The target is a transcriptional regulator of the ArsR family. Its site combines a helical face, where nonpolar side chains lie among charged ones, with neighbouring strands and loops.

Target sequence: MMKTWVSHPIKTQIRELLERKGPMTDIDLFDLVKATHEVGFSELNKTLMRMEIEGVLYVSTSTKGKRRVELVEQKQ

Starting minibinder, 78 residues: SREVRRRFRRVMGYAKILEKVAQGADEENKRIILSLLKLLRKNARKGRTEEVFRDFLEVLDRMPESVFEDIEEYRRRQ

Backbone model:
């Protein structure tokens, strides 16, 4: 019952934020998600790893402790 | 495809980190995680890329939060 509430809104929110605002750091994304959801940084990062492996996100390797996150571009 | 190879390389990198971090988990979680990674590597050697992605997503679902927090700490030190 309770688990479905947390996991579903976070993936959708991340996709929508990146669609509207474009690429950003994982720290910036966390701040935006926290504005509307109760989530820790660990849960955000787990979700980012999941979405990366699913082919939804590109996540750069860490630079100065930050990772850049963007939607996988669909080429026409 | 280039995108599939990128995802595959990322999974294999994550698997290496997770294997190191799992050595510090309790014995039950260590055994489960290492067993799942062994299956993942077998599928990787056989070129079963979609199975590799599925296998890693299952590892993420079964990973306890303490192991995941250790992954974040490991990344910070690198």
């Amino acid at each position: 019952m309770m688990k479905t509430w947390v996991s579903h809104p976070i993936k959708t929110q991340i996709r929508e934020l990146l669609e509207r605002k474009g690429p950003m750091t994982d720290i910036d994304l966390f701040d935006l998600v926290k504005a509307t959801h109760e989530v820790g940084f660990s849960e955000l990062n787990k979700t980012l790893m999941r979405m990366e492996i699913e082919g939804v996100l590109y996540v750069s390797t860490s630079t100065k402790g930050k990772r850049r996150v963007e939607l996988v571009e669909q080429k026409q | 495809s280039r995108e599939v190879r990128r995802r595959f390389r990322r999974v294999m990198g994550y698997a290496k980190i997770l294997e190191k971090v799992a050595q510090g988990a309790d014995e039950e979680n260590k055994r489960i995680i290492l067993s799942l990674l062994k299956l993942l590597r077998k599928n990787a050697r056989k070129g079963r890329t979609e199975e590799v992605f599925r296998d890693f997503l299952e590892v993420l679902d079964r990973m306890p939060e303490s192991v995941f927090e250790d992954i974040e700490e490991y990344r910070r030190r690198q």

Binder helices 1 and 3 initially cover target Met49 and Ile53, with flanking salt bridges to target Glu52 and Arg50. Helix 4 meets target Ser42, Asn45, Lys46 and Arg67. All structures and binding effects here are computed, and experiments might show otherwise.

## Design 1

Leu57→Asn with Glu65→Ser is predicted to be neutral, and the starting design remains the running best. In helix 3, Asn57 trades leucine's packing against target Arg50, Ile53 and Glu54 for a hydrogen bond to Arg50. In helix 4, Ser65 loses the hydrogen bond to target Ser42. Gains and losses may offset each other.

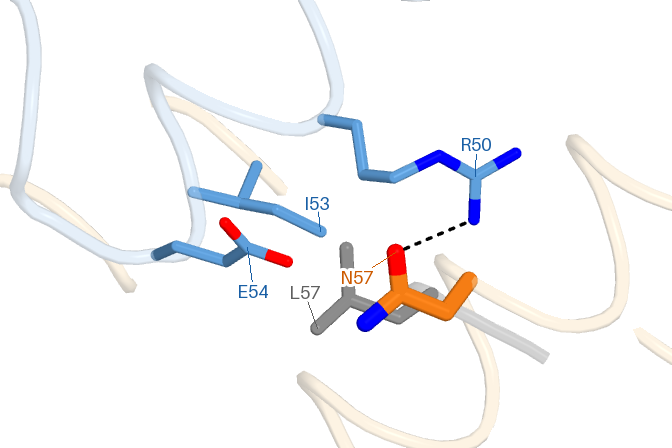
Leu57→Asn beside target Arg50, Ile53 and Glu54, with the old side chain gray, the new one orange and target residues blue. Here and below, any dashes link polar atoms that lie close in one sampled model; the text counts only contacts that most of the models share.

## Design 2

With Arg6→Val and Arg7→Tyr, predicted affinity falls sharply. In the running best, these helix 1 arginines rest against target Tyr58 and Gly55 respectively, and Arg7 hydrogen-bonds to the backbone of target Ile53. The mutant cannot be placed reliably, so loss of those contacts is only a possible explanation.

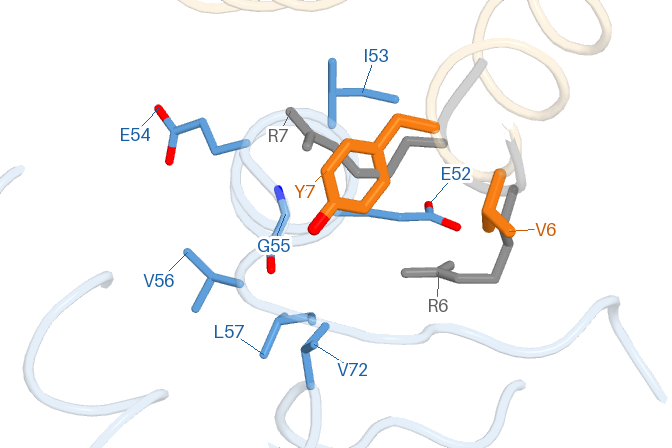
Arg6→Val and Arg7→Tyr, laid onto the earlier pose, near target Glu52, Ile53, Glu54 and Gly55.

## Design 3

Arg7→Lys with Leu60→Asn comes out far behind in the prediction, leaving the binding geometry uncertain. Leu60, in helix 3, had packed against target Met49 and Arg50, a role that polar asparagine probably fills poorly. Lysine may also miss the hydrogen bond from binder Arg7 to the target backbone. Either mutation could be responsible.

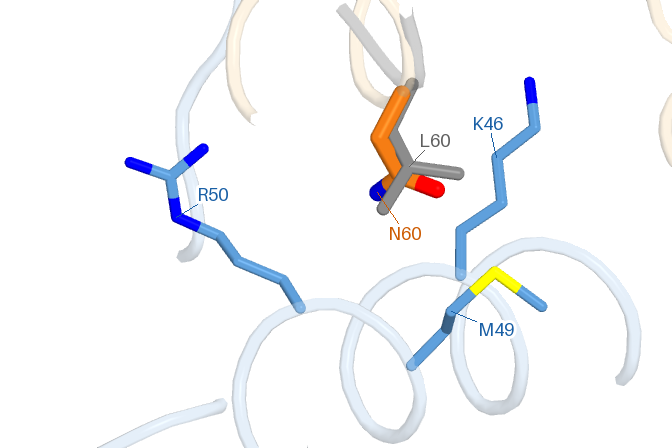
Leu60→Asn with target Lys46, Met49 and Arg50.

## Design 4

Leu57→Phe and Asp61→Arg, both in helix 3, leave predicted affinity about level. Phenylalanine covers the same target residues as leucine, while Arg61 gives up the salt bridge to target Arg50 and finds no lasting partner. That bridge appears dispensable, at least alongside Phe57.

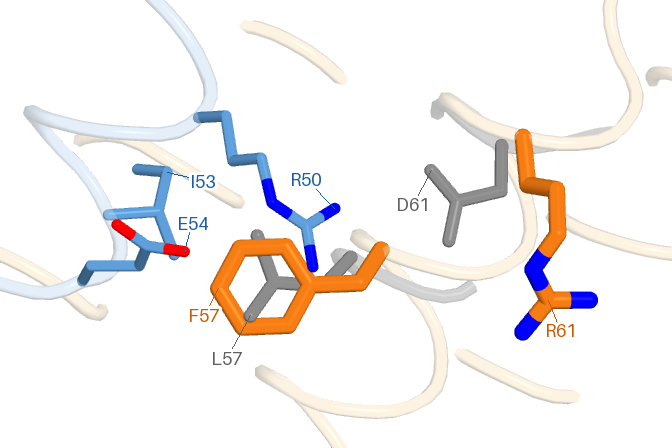
Leu57→Phe and Asp61→Arg near target Arg50, Ile53 and Glu54.

## Design 5

Glu65→Gln is predicted to stabilize the complex, and this design becomes the running best. The neutral amide only grazes target Ser42, to which glutamate had hydrogen-bonded. Binder Leu60 gains packing against target Lys46, while binder Phe56 leaves target Ile53. These exchanges do not clearly explain the gain.

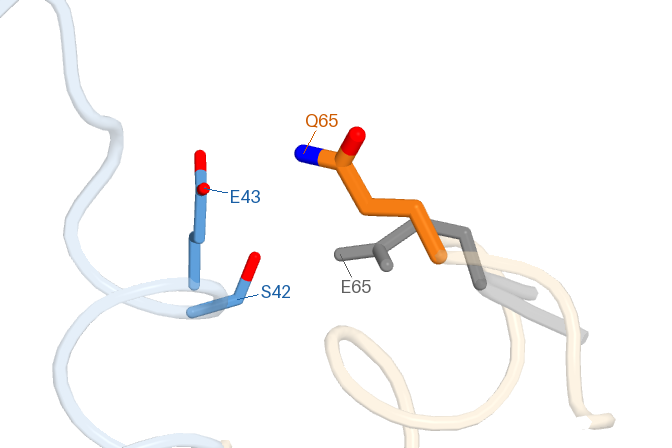
Glu65→Gln beside target Ser42 and Glu43.

## Design 6

Arg76→Leu comes out behind in the prediction. Neither side chain at this helix 4 position holds a contact with the target. Binder Leu60 loses its packing against target Lys46 and binder Phe56 returns to target Ile53, so the effect may be indirect.

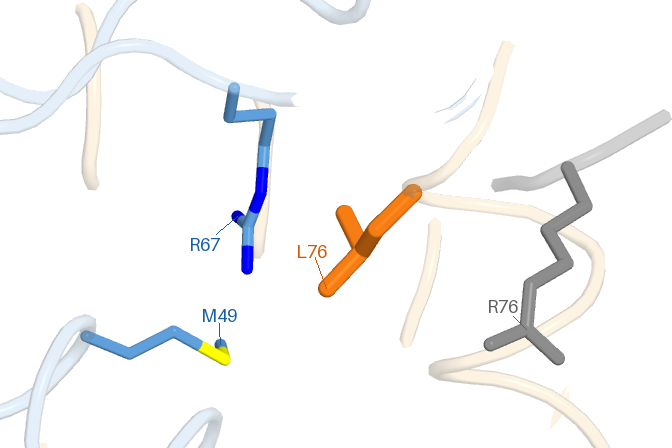
Arg76→Leu, with the old binder laid onto the new pose, and target Met49 and Arg67.

## Design 7

Glu69→Lys, a charge reversal in helix 4, is predicted to be deleterious. Both side chains merely brush target Ser42. Binder Leu60 and Phe56 shift contacts as in design 6, but nothing at the mutated position accounts for the decline.

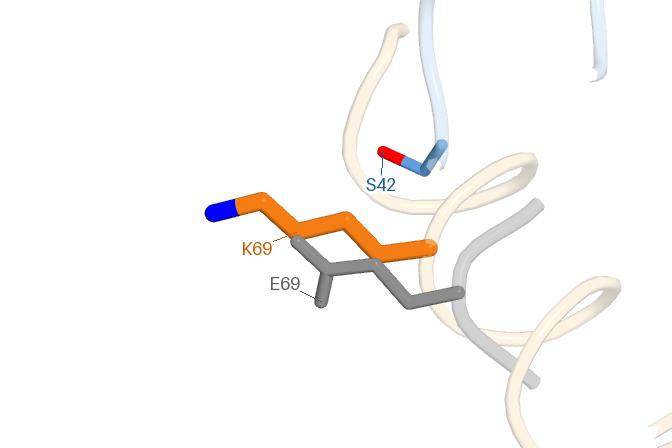
Glu69→Lys near target Ser42.

## Design 8

With Gln65→Asp and Phe68→Ile in helix 4, predicted affinity rises, and both mutations are carried into the running best. Asp65 sits against target Ser42 and forms a salt bridge with target Lys46. Ile68 keeps phenylalanine's contact with that lysine and adds one with the serine. The backbone hydrogen bond to target Lys46 passes from binder Leu60 to Met63. A short acid and a smaller hydrophobic group may fit this patch more closely, although their contributions cannot be separated.

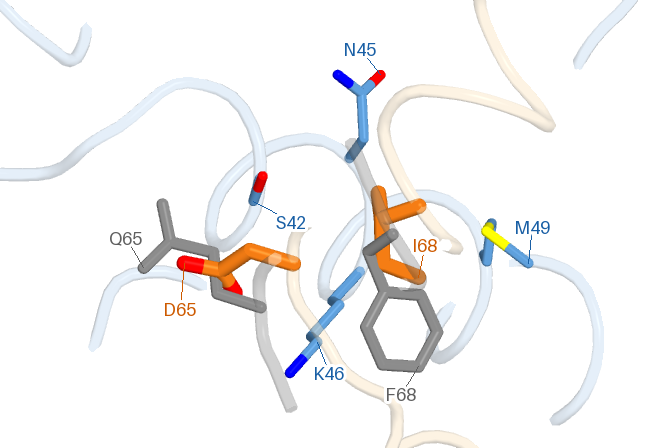
Gln65→Asp and Phe68→Ile with target Ser42, Asn45, Lys46 and Met49.

## Design 9

Arg7→Lys with Glu72→Arg is predicted to destabilize the complex. Lys7 still touches target Glu54 but loses target Gly55 and the hydrogen bond to the Ile53 backbone. In helix 4, Glu72 had met target Asn45 and paired with target Arg67. Arg72 instead reaches target Asp26 and Phe41, forming a salt bridge with the former, but puts positive charge near Arg67. Binder Arg10 also loses its bridge to target Glu52, which pairs with binder Arg75. The new interactions apparently fail to compensate.

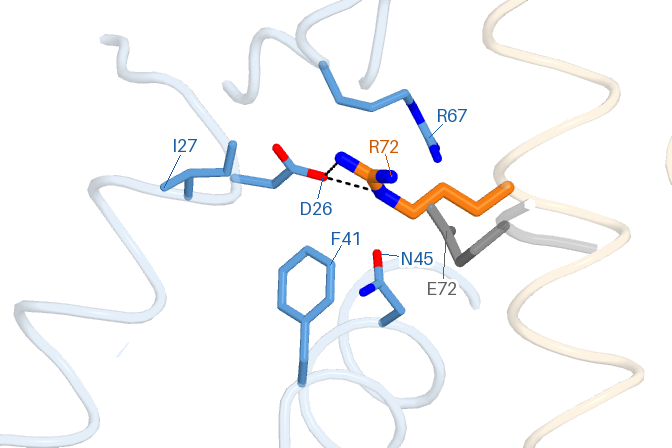
Glu72→Arg among target Asp26, Phe41, Asn45 and Arg67.

## Design 10

Asp65→Pro and Ile71→His together make predicted affinity fall steeply. Pro65 makes a backbone hydrogen bond with target Ser42 but cannot keep the salt bridge to target Lys46. Position 71, also in helix 4, swaps a marginal contact with target Met49 for one with Asn45, and binder Glu72 loses its bridge to target Arg67. The two lost charge pairs, or altered helix geometry, could explain the drop.

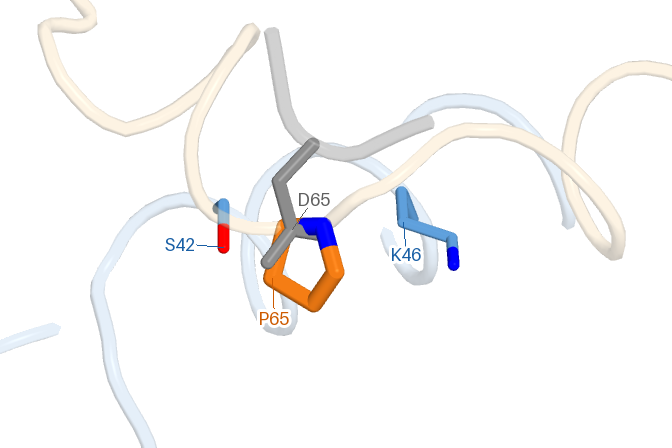
Asp65→Pro beside target Ser42 and Lys46.

## Design 11

Gln23→Glu is neutral in the prediction and is not kept. This helix 1 position has no persistent target contact with either side chain, which probably explains why the added charge matters little.

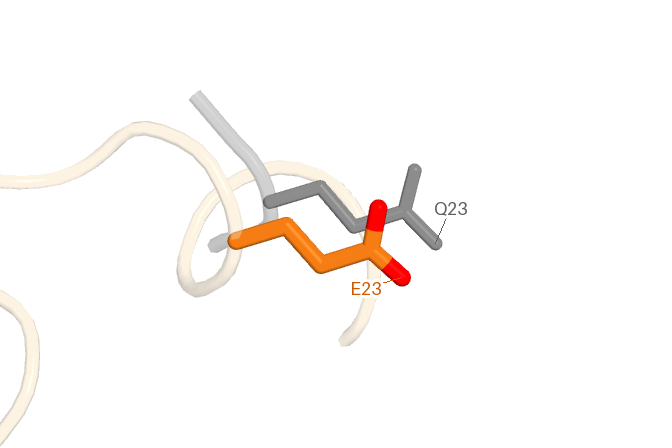
Gln23→Glu, with no target residue close enough to draw.

## Design 12

Glu50→Phe with Glu69→Lys comes out about even in the prediction. Binder position 50, in helix 3, engages the target neither before nor after, and position 69 loses only a faint touch on target Ser42. The interface is essentially undisturbed.

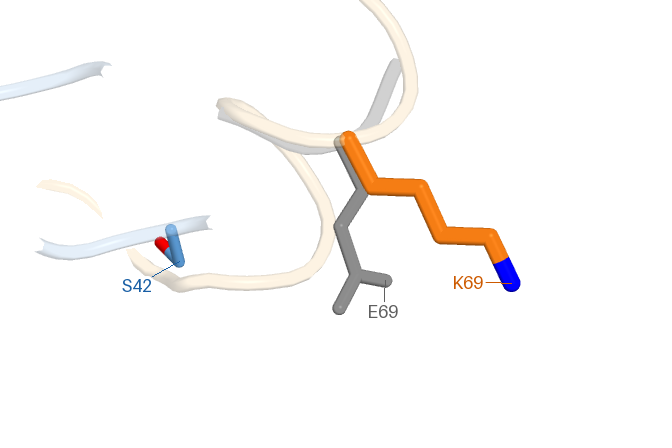
Glu69→Lys and target Ser42.

## Design 13

Combining Glu69→Lys with Arg76→Leu leaves predicted affinity roughly unchanged. Lys69 skims target Ser42 as glutamate did, while Leu76 settles against target Gly65, which arginine had scarcely reached. Each mutation alone was deleterious in the prediction on the previous running best, suggesting that their effects depend on context.

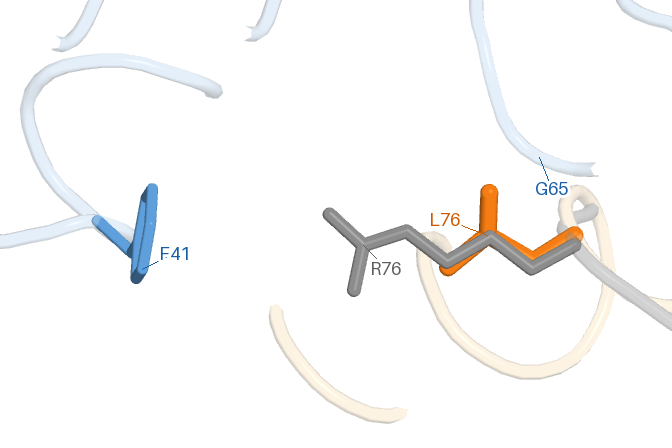
Arg76→Leu near target Phe41 and Gly65.

## Design 14

Arg76→Leu alone is predicted to be neutral, so the running best stands. Leucine again turns a glancing contact with target Gly65 into packing, without evident benefit. The contrast with design 6 points to an influence of the changes at binder positions 65 and 68.

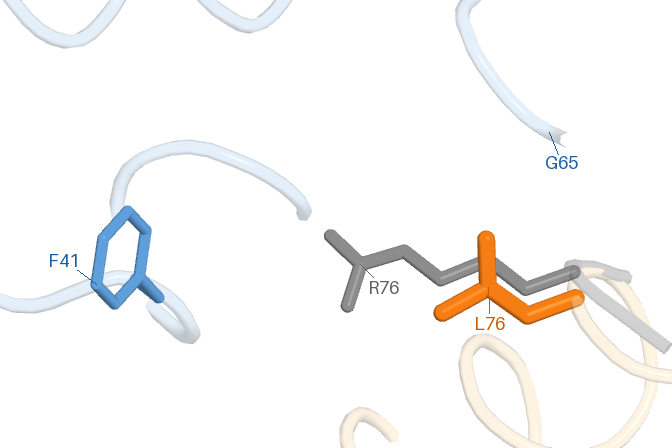
Arg76→Leu with target Phe41 and Gly65.

## Design 15

With Phe56→Met in helix 3, predicted affinity falls. The aromatic ring spans target Met49 and Ile53, whereas methionine contacts only Ile53. Binder Arg10 regains a hydrogen bond to the backbone of target Val59, but this seems insufficient to offset the reduced nonpolar coverage.

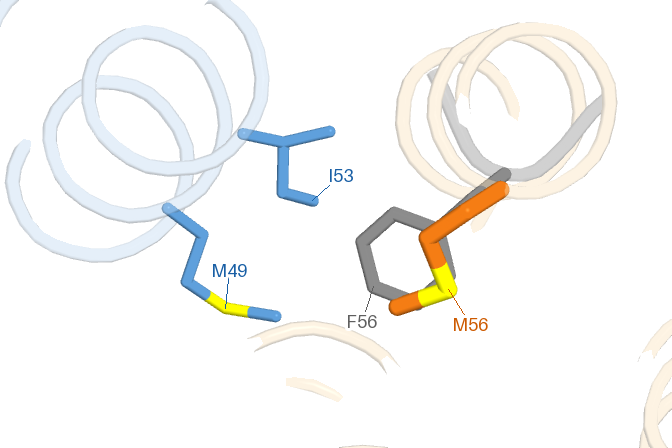
Phe56→Met beside target Met49 and Ile53.

## Design 16

Val11→Ile in helix 1 comes out behind in the prediction. Both side chains lie against target Ile53, but binder Phe53 now loses that residue and binder Phe56 loses target Met49. The extra carbon may crowd a closely fitted hydrophobic cluster.

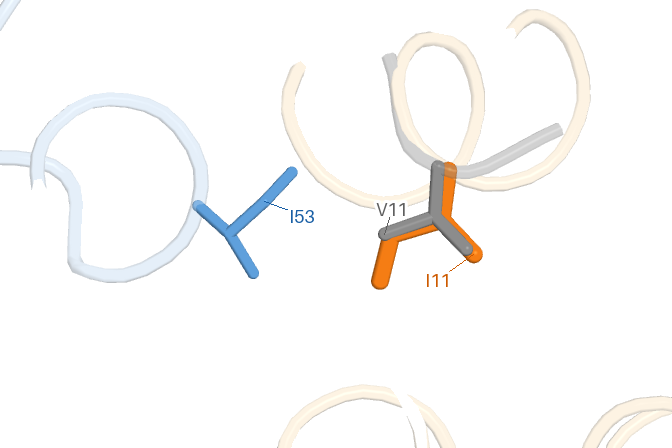
Val11→Ile beside target Ile53.

## The final design and the target's preferences

Design 8 is the best overall and comes out far ahead of the start in the prediction, with a confidently modelled interface. It carries Glu65→Asp, reached through glutamine, and Phe68→Ile.

Final sequence: SREVRRRFRRVMGYAKILEKVAQGADEENKRIILSLLKLLRKNARKGRTEEVFRDFLEVLDRMPDSVIEDIEEYRRRQ

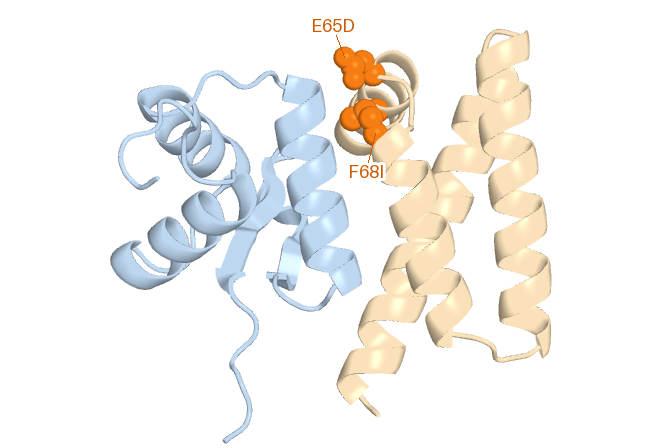
The final complex, with the target pale blue, the binder pale orange and the changed side chains, Asp65 and Ile68, as orange spheres.

The predictions favor a hydrophobic cover for target Met49 and Ile53, built from binder Val11, Tyr14, Phe53, Phe56, Leu57 and Leu60. Shape appears to matter: valine is preferred to isoleucine at position 11 and phenylalanine to methionine at 56, while 57 seems more tolerant.

Around this core, the favored binder sets Arg6 against target Tyr58, uses Arg7 to hydrogen-bond to the target backbone, and directs Arg10 and Tyr14 at target Glu52. On helix 4, the predictions favor the short acid Asp65 together with aliphatic Ile68 against target Ser42 and Lys46, and acidic Glu72 opposite target Arg67.

They argue against extra bulk at position 11 and loss of the ring at 56. Replacing Arg6 or Arg7, making position 60 polar, and introducing Pro65, His71 or Arg72 also look unfavorable, though each appears only in a paired mutation. Mutations at peripheral binder positions 23, 50, 69 and 76 bring no predicted gain.